The target is an iron chaperone from Actinomycetes.

Target sequence: MDVDEYMAGVPAERRAVLEEVRTLCQRELTGFTEVIAYRMPSYLREGVAEVAFASQRQYISLYFLRRDVLDAHNLTGLDVGKGCIRYRRPEAIDLGLIRALLAATAASTGPVC

Starting binder sequence: SKEEEERLAANAYVMATPVINEKLFQIEPGIVSVTKDELVFRDAKGKEIRLAVNASEEEVNKVLEELDKQIEEYEERKRRNQ

Structure prediction before any mutation:
Amino acid sequence: MDVDEYMAGVPAERRAVLEEVRTLCQRELTGFTEVIAYRMPSYLREGVAEVAFASQRQYISLYFLRRDVLDAHNLTGLDVGKGCIRYRRPEAIDLGLIRALLAATAASTGPVC
Amino acid sequence: SKEEEERLAANAYVMATPVINEKLFQIEPGIVSVTKDELVFRDAKGKEIRLAVNASEEEVNKVLEELDKQIEEYEERKRRNQ
């Protein structure tokens, strides 16, 4: 399975926003490789996953795996999990925030985790 | 080698831990614990699962597939009991 096949299986109400998230990942994460890793679209730099997104059964998870990225942003009111933000409503995804988190990931040179 | 082990452990810590945590959050909220050698968690059936920190992506994917099945079964039981 590749990312195009993954996107085709995303529920219709989530697909449009996740295509926008995918576009932001591709644009902001210059030099990363887009692959399916751990059964979800993932973005790897030097063999290490730093960003991923998943359509879970009950919500969307957007993963930002550099610890300094999420810590450096105001996430008040968001449902934050381990290295991720959970969105039960696709329309709640703030693409401006997502772009900022992606740009911060791309600029980060410290350790992941 | 030690360097390879550290890189594999970083991959497991980086991806496997948060991904498994998100699967558990959908059925039986729990936290994946990481010891020096293992990721440890409890699945929806109450079984303790242990994965080496250097587990391959394929080994992790088998766990994720099983957790996805358990999520489906949990949601079906919930609908029946309503």
């Amino acid at each position: 399975m590749d990312v195009d096949e993954y996107m085709a299986g995303v529920p219709a109400e989530r697909r449009a926003v996740l295509e926008e998230v995918r576009t932001l990942c591709q644009r902001e994460l210059t030099g990363f490789t887009e692959v399916i890793a751990y059964r979800m679209p993932s973005y790897l730099r030097e063999g290490v996953a730093e960003v991923a997104f998943a359509s879970q059964r009950q919500y969307i998870s957007l993963y930002f795996l550099r610890r300094d990225v999420l810590d450096a942003h105001n996430l008040t009111g968001l449902d934050v999990g381990k290295g991720c933000i959970r969105y039960r409503r696709p329309e709640a995804i703030d693409l401006g925030l997502i772009r900022a988190l992606l740009a911060a990931t791309a600029a980060s040179t410290g350790p992941v985790c | 080698s030690k360097e390879e082990e550290e890189r594999l452990a970083a991959n497991a810590y980086v991806m496997a831990t948060p991904v498994i945590n998100e699967k558990l959050f959908q059925i039986e909220p729990g936290i994946v614990s990481v010891t020096k050698d293992e990721l440890v968690f409890r699945d929806a059936k109450g079984k303790e699962i242990r994965l080496a920190v250097n587990a391959s992506e394929e080994e992790v994917n088998k766990v994720l597939e099983e957790l996805d099945k358990q999520i489906e079964e949990y949601e079906e039981r919930k609908r029946r009991n309503q």

Every structure and outcome here is a computed view of the interface, with nothing measured in a lab.

## Mutant 1: E22K+E72Q

In the binder's first helix, E22 forms a salt bridge with target R86, hydrogen-bonds to Y59 and rests against Y63 and C84. In its second helix, E72 pairs with target R57. Predicted binding for E22K+E72Q shows a large loss against the starting design, which remains the incumbent.

The mutant cannot be placed reliably on the target. Removing acidic partners from both arginines is a likely cause, though the two effects cannot be separated.

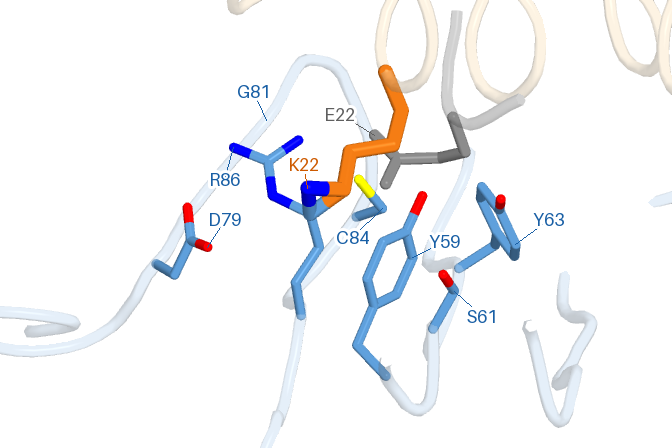
E22K near target Y59, Y63 and R86, with the old side chain gray, the new one orange and target residues blue. These views use one predicted model apiece and draw its polar contacts as dashes; the text counts only contacts that most of the models share.

## Mutant 2: V19T+E22I

Binder V19 sits against target M40 and Y63, one helical turn from E22 and its polar contacts. The V19T+E22I mutant shows far poorer predicted binding.

No convincing complex emerges. Threonine brings a hydroxyl to a greasy contact, while isoleucine cannot make glutamate's salt bridge. Either could be responsible.

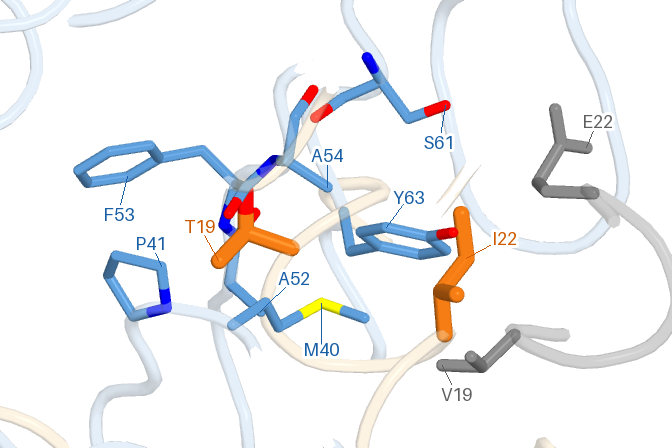
V19T+E22I overlaid on the incumbent's pose, near target M40, S61 and Y63.

## Mutant 3: Y13P

Binder Y13 lies in the first helix and makes no lasting contact with the target. Here is the call for Y13P: predicted binding is sharply down.

The binder's placement becomes uncertain. Proline lacks the backbone NH that a helix uses for hydrogen bonding, so it probably distorts the helix that presents the neighboring interface residues.

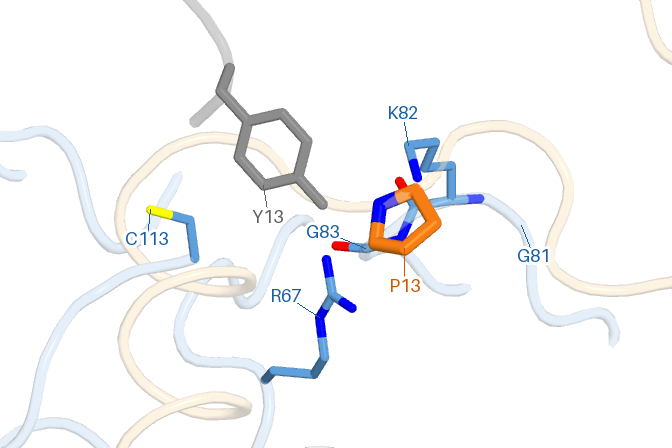
Y13P overlaid on the incumbent's pose, with target R67, K82 and C113.

## Mutant 4: V14Y

Binder V14, in the first helix, touches target L65, V112 and C113. Modelled binding for V14Y comes out roughly level with the incumbent, so valine stays.

Of those partners, tyrosine keeps only C113. The position seems tolerant, with little to gain from a larger side chain.

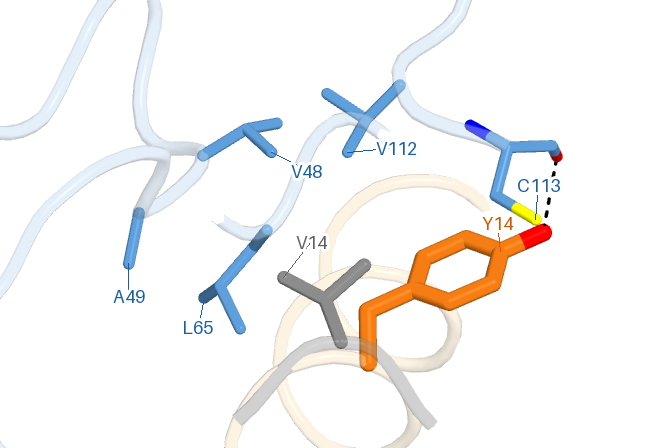
V14Y beside target L65, V112 and C113.

## Mutant 5: K23M

From the first helix, binder K23 donates a hydrogen bond to target Q56. The K23M mutant shows much weaker predicted binding.

There is no dependable bound structure to inspect. Methionine has a similar reach but lacks the charged amine, suggesting that the hydrogen bond, the charge or both matter here.

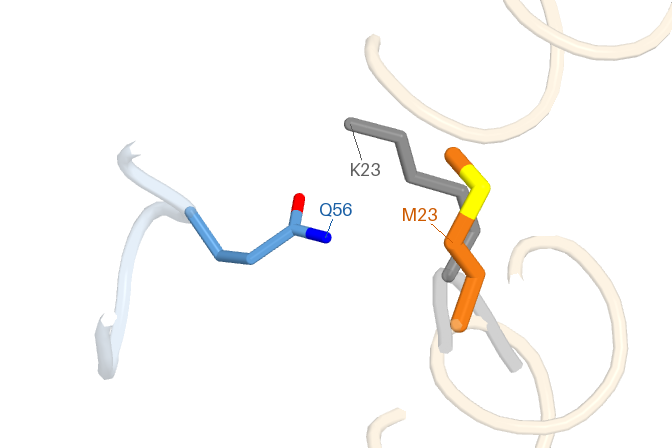
K23M overlaid on the incumbent's pose, next to target Q56.

## Mutant 6: V60Y+N61K

On the binder's second helix, V60 leans on target Y38 and N61 on target R39. The call for V60Y+N61K is a steep drop in computed binding.

The prediction settles on no clear arrangement. Tyrosine may crowd target Y38, and lysine may repel R39, but neither mutation is tested alone.

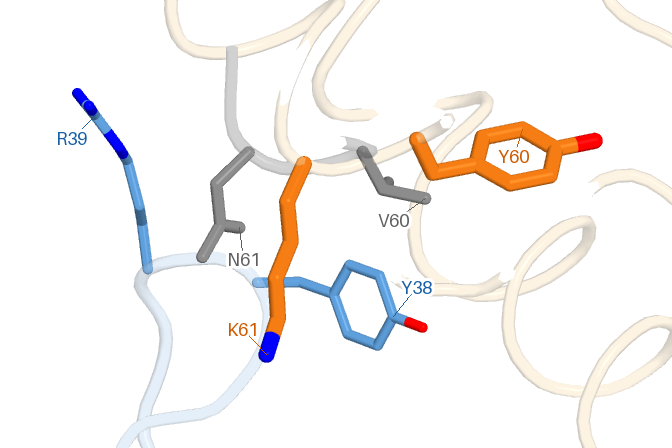
V60Y+N61K alongside target Y38 and R39.

## Mutant 7: E75K

Farther along the second helix, binder E75 lies against target R57 and Q58 and hydrogen-bonds to Q58. When binding is modelled for E75K, the result is a large loss relative to the incumbent.

Its contacts cannot be read with confidence. The charge reversal plausibly puts a positive group beside target R57 while removing a hydrogen-bond acceptor for Q58.

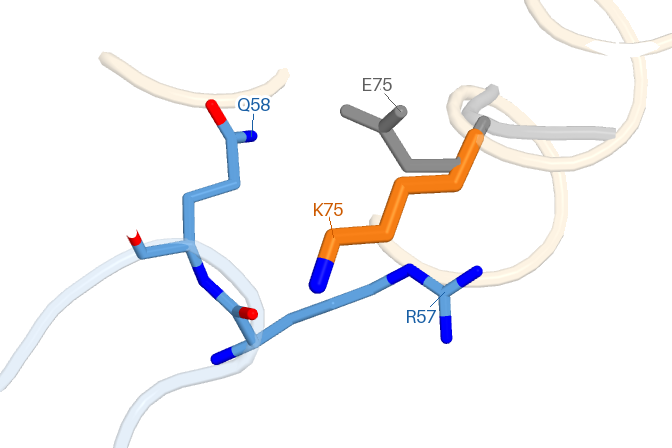
E75K overlaid on the incumbent's pose, by target R57 and Q58.

## Mutant 8: M15F

Binder M15 reaches from the first helix into a largely hydrophobic patch of target Y38, M40, A49 and L65. The M15F mutant shows better predicted binding and becomes the incumbent.

Phenylalanine keeps target Y38, A49 and L65 and adds S42 and A52, although M40 drops out in this model. Binder A16 also comes against target Y38. The broad, rigid ring probably fills the patch better than flexible methionine.

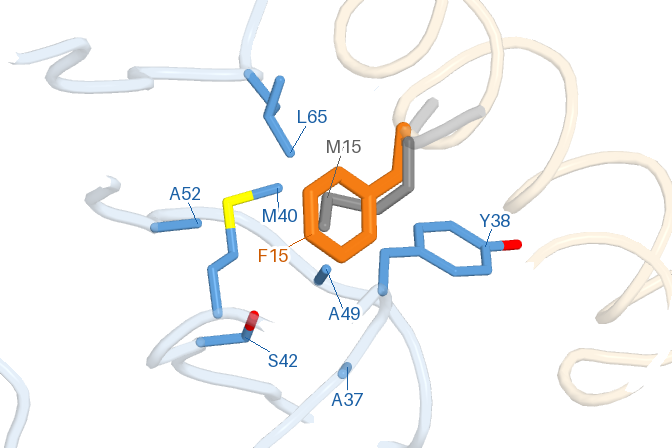
M15F among target Y38, M40, S42, A49, A52 and L65.

## Mutant 9: V32A

Binder V32 sits in a loop, with no persistent target contact. For V32A, the call is that predicted binding is down from the M15F incumbent.

Alanine does not engage the target either. Elsewhere, binder V14 loses target L65 and V112, while binder N11 gains target V48. These shifts do not clearly explain the result; valine may help support the binder's own fold.

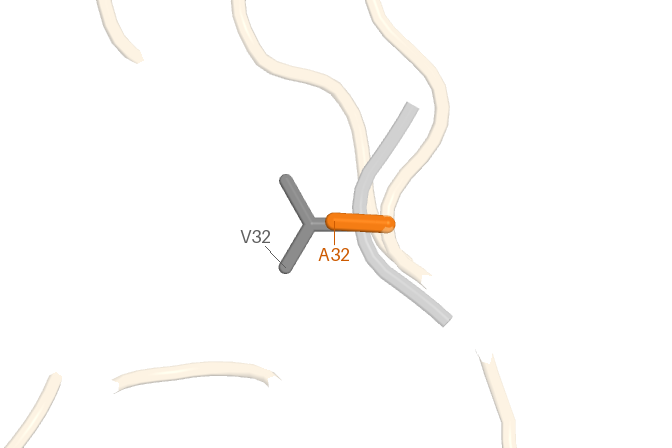
V32A in the binder, with no target residue near enough to draw.

## Mutant 10: F15L

The incumbent's F15 contacts target Y38, S42, A49, A52 and L65. Computed binding for F15L amounts to a loss, and phenylalanine stays.

Leucine touches target Y38, M40, A49 and L65, just as methionine did. Binder P18 also loses target L65, and binder R79 sits near the like-charged target R57. Hydrophobicity alone appears to be no substitute for the ring's size and shape.

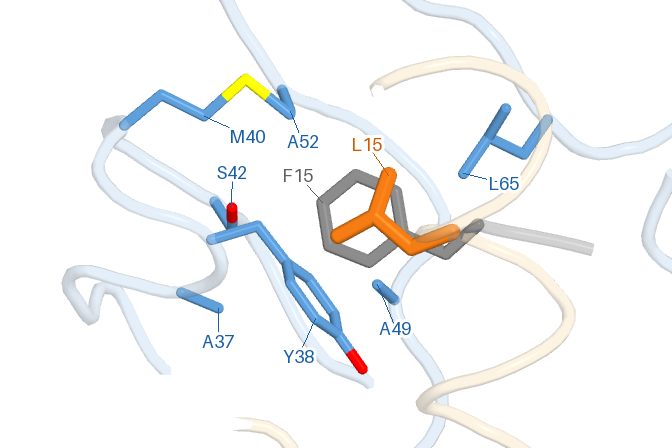
F15L among target Y38, M40, S42, A49, A52 and L65.

## Mutant 11: A16F+N21R

In the first helix, binder A16 touches target Y38, while N21 only grazes target K82. The A16F+N21R mutant shows stronger predicted binding, and both mutations join M15F in the incumbent.

F16 lies against target Y38, and R21 against target K82 despite their like charges. Binder N11 gains target V48, while binder V14 loses target L65 and V112, and binder P18 loses target Y63. Aromatic packing at Y38 could explain the gain, as could arginine's longer reach, but neither mutation can be credited alone.

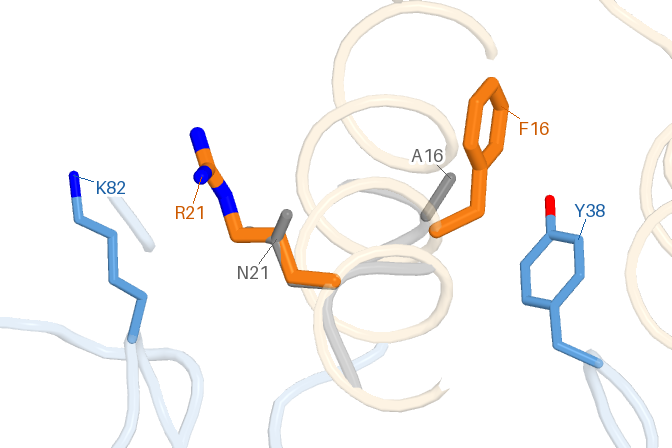
A16F+N21R with target Y38 and K82.

## Mutant 12: L8M+E65K

Binder L8, in the first helix, touches target G47, and E65, in the second, touches target R39. Here the call for L8M+E65K is that predicted binding is about flat, so neither mutation is kept.

M8 has no stable target contact, while K65 still rests on target R39. Both positions seem permissive, unless opposing effects cancel. E65 had no salt bridge to lose, which may be why this charge reversal is tolerated.

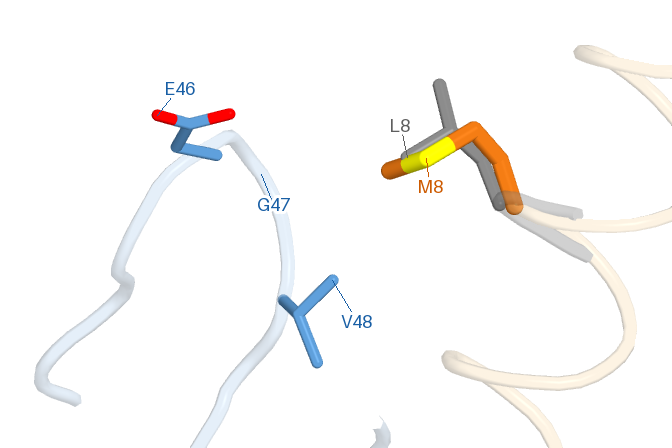
L8M near target E46, G47 and V48.

## Mutant 13: K23Y+F25R

Binder K23 hydrogen-bonds to target Q56, and nearby F25 lies against target Y59 and R86. Modelling K23Y+F25R gives a loss in binding relative to the incumbent.

Y23 touches target Q56 and hydrogen-bonds to R39. R25 gains a salt bridge with target D79, but leaves Y59 and puts its positive charge beside R86. Binder Q26 gains contacts with target Q58, while binder E22 loses a hydrogen bond to target S61 and binder R21 stops packing against target K82. The new polar contacts apparently do not repay what the pair gives up.

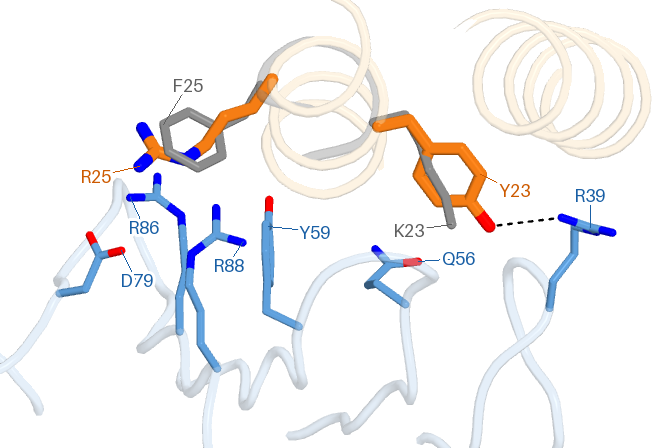
K23Y+F25R with target R39, Q56, Y59, D79 and R86.

## Mutant 14: E57D

Binder E57, in the second helix, rests on target Y38 and hydrogen-bonds to its backbone. The E57D mutant shows essentially unchanged predicted binding and is not carried forward.

Aspartate still touches and hydrogen-bonds to target Y38, though binder L64 loses target R39. The shorter acid seems to do much the same job.

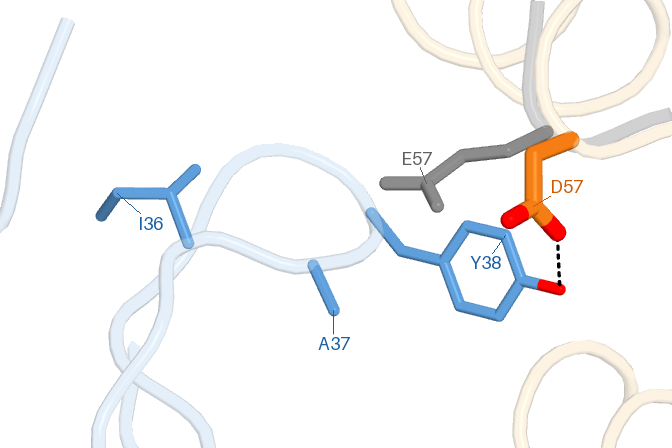
E57D next to target I36, A37 and Y38.

## Mutant 15: F15I

In the current incumbent, F15 spans target Y38, M40, S42, A49, A52 and L65. The call for F15I: expected binding is down.

Isoleucine retains only target Y38 and A49, and binder V19 loses target M40. Like methionine and leucine, it probably cannot cover the patch as the ring does.

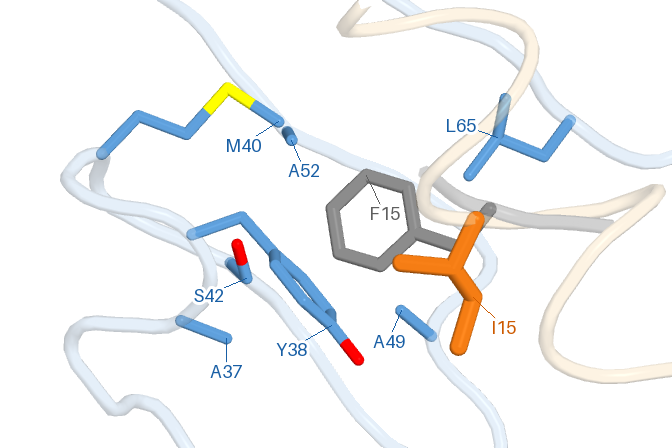
F15I among target Y38, M40, S42, A49, A52 and L65.

## Mutant 16: V19M

Binder V19 meets target M40 and Y63, one turn from binder F15. Predicted binding for V19M falls short of the incumbent.

Methionine keeps the same partners and binder Q26 gains contacts with target Q58, but binder F15 loses target M40. The longer side chain may interfere with the neighboring ring's fit.

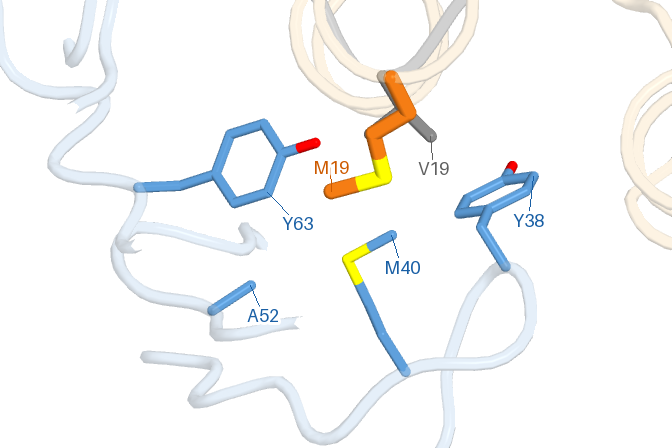
V19M near target Y38, M40, A52 and Y63.

## What this target wants

The best design overall carries M15F+A16F+N21R. It is predicted to bind far better than the starting design, with a confidently modelled interface.

Final sequence: SKEEEERLAANAYVFFTPVIREKLFQIEPGIVSVTKDELVFRDAKGKEIRLAVNASEEEVNKVLEELDKQIEEYEERKRRNQ

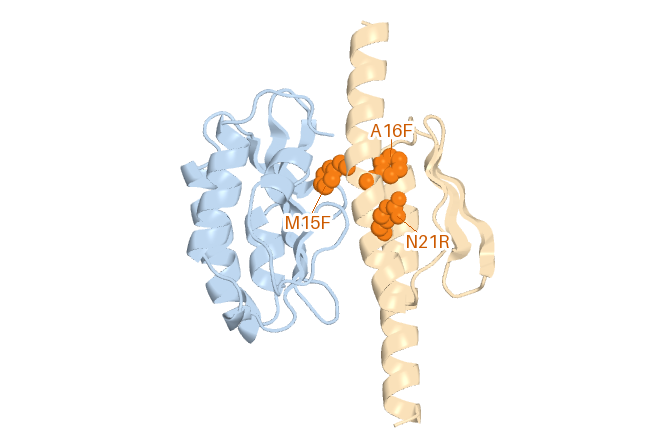
The final complex, with the target pale blue, the binder pale orange and the side chains of M15F+A16F+N21R as orange spheres.

The predictions favor a hydrophobic center on the binder's first helix. Phenylalanine at position 15 does better than methionine, leucine or isoleucine in the patch around target Y38, A49, A52 and L65. Beside it, compact valine at 19 is preferred to methionine. Binder F16 and R21, facing target Y38 and K82, are favored as a pair.

Around that center, the predictions favor matched polar groups: binder K23 for target Q56, and binder E75 for target R57 and Q58. Binder E22 and E72, which pair with target R86 and R57, also look worth keeping, as do binder F25, V60 and N61, although the evidence for all of these comes from double mutants.

Binder positions 14 and 57, and probably 8 and 65, leave some room for variation. The predictions argue against swapping bonded acids for lysine near the target's arginines, putting proline at binder position 13, or trimming binder V32, even though those last two sites make no steady contact with the target.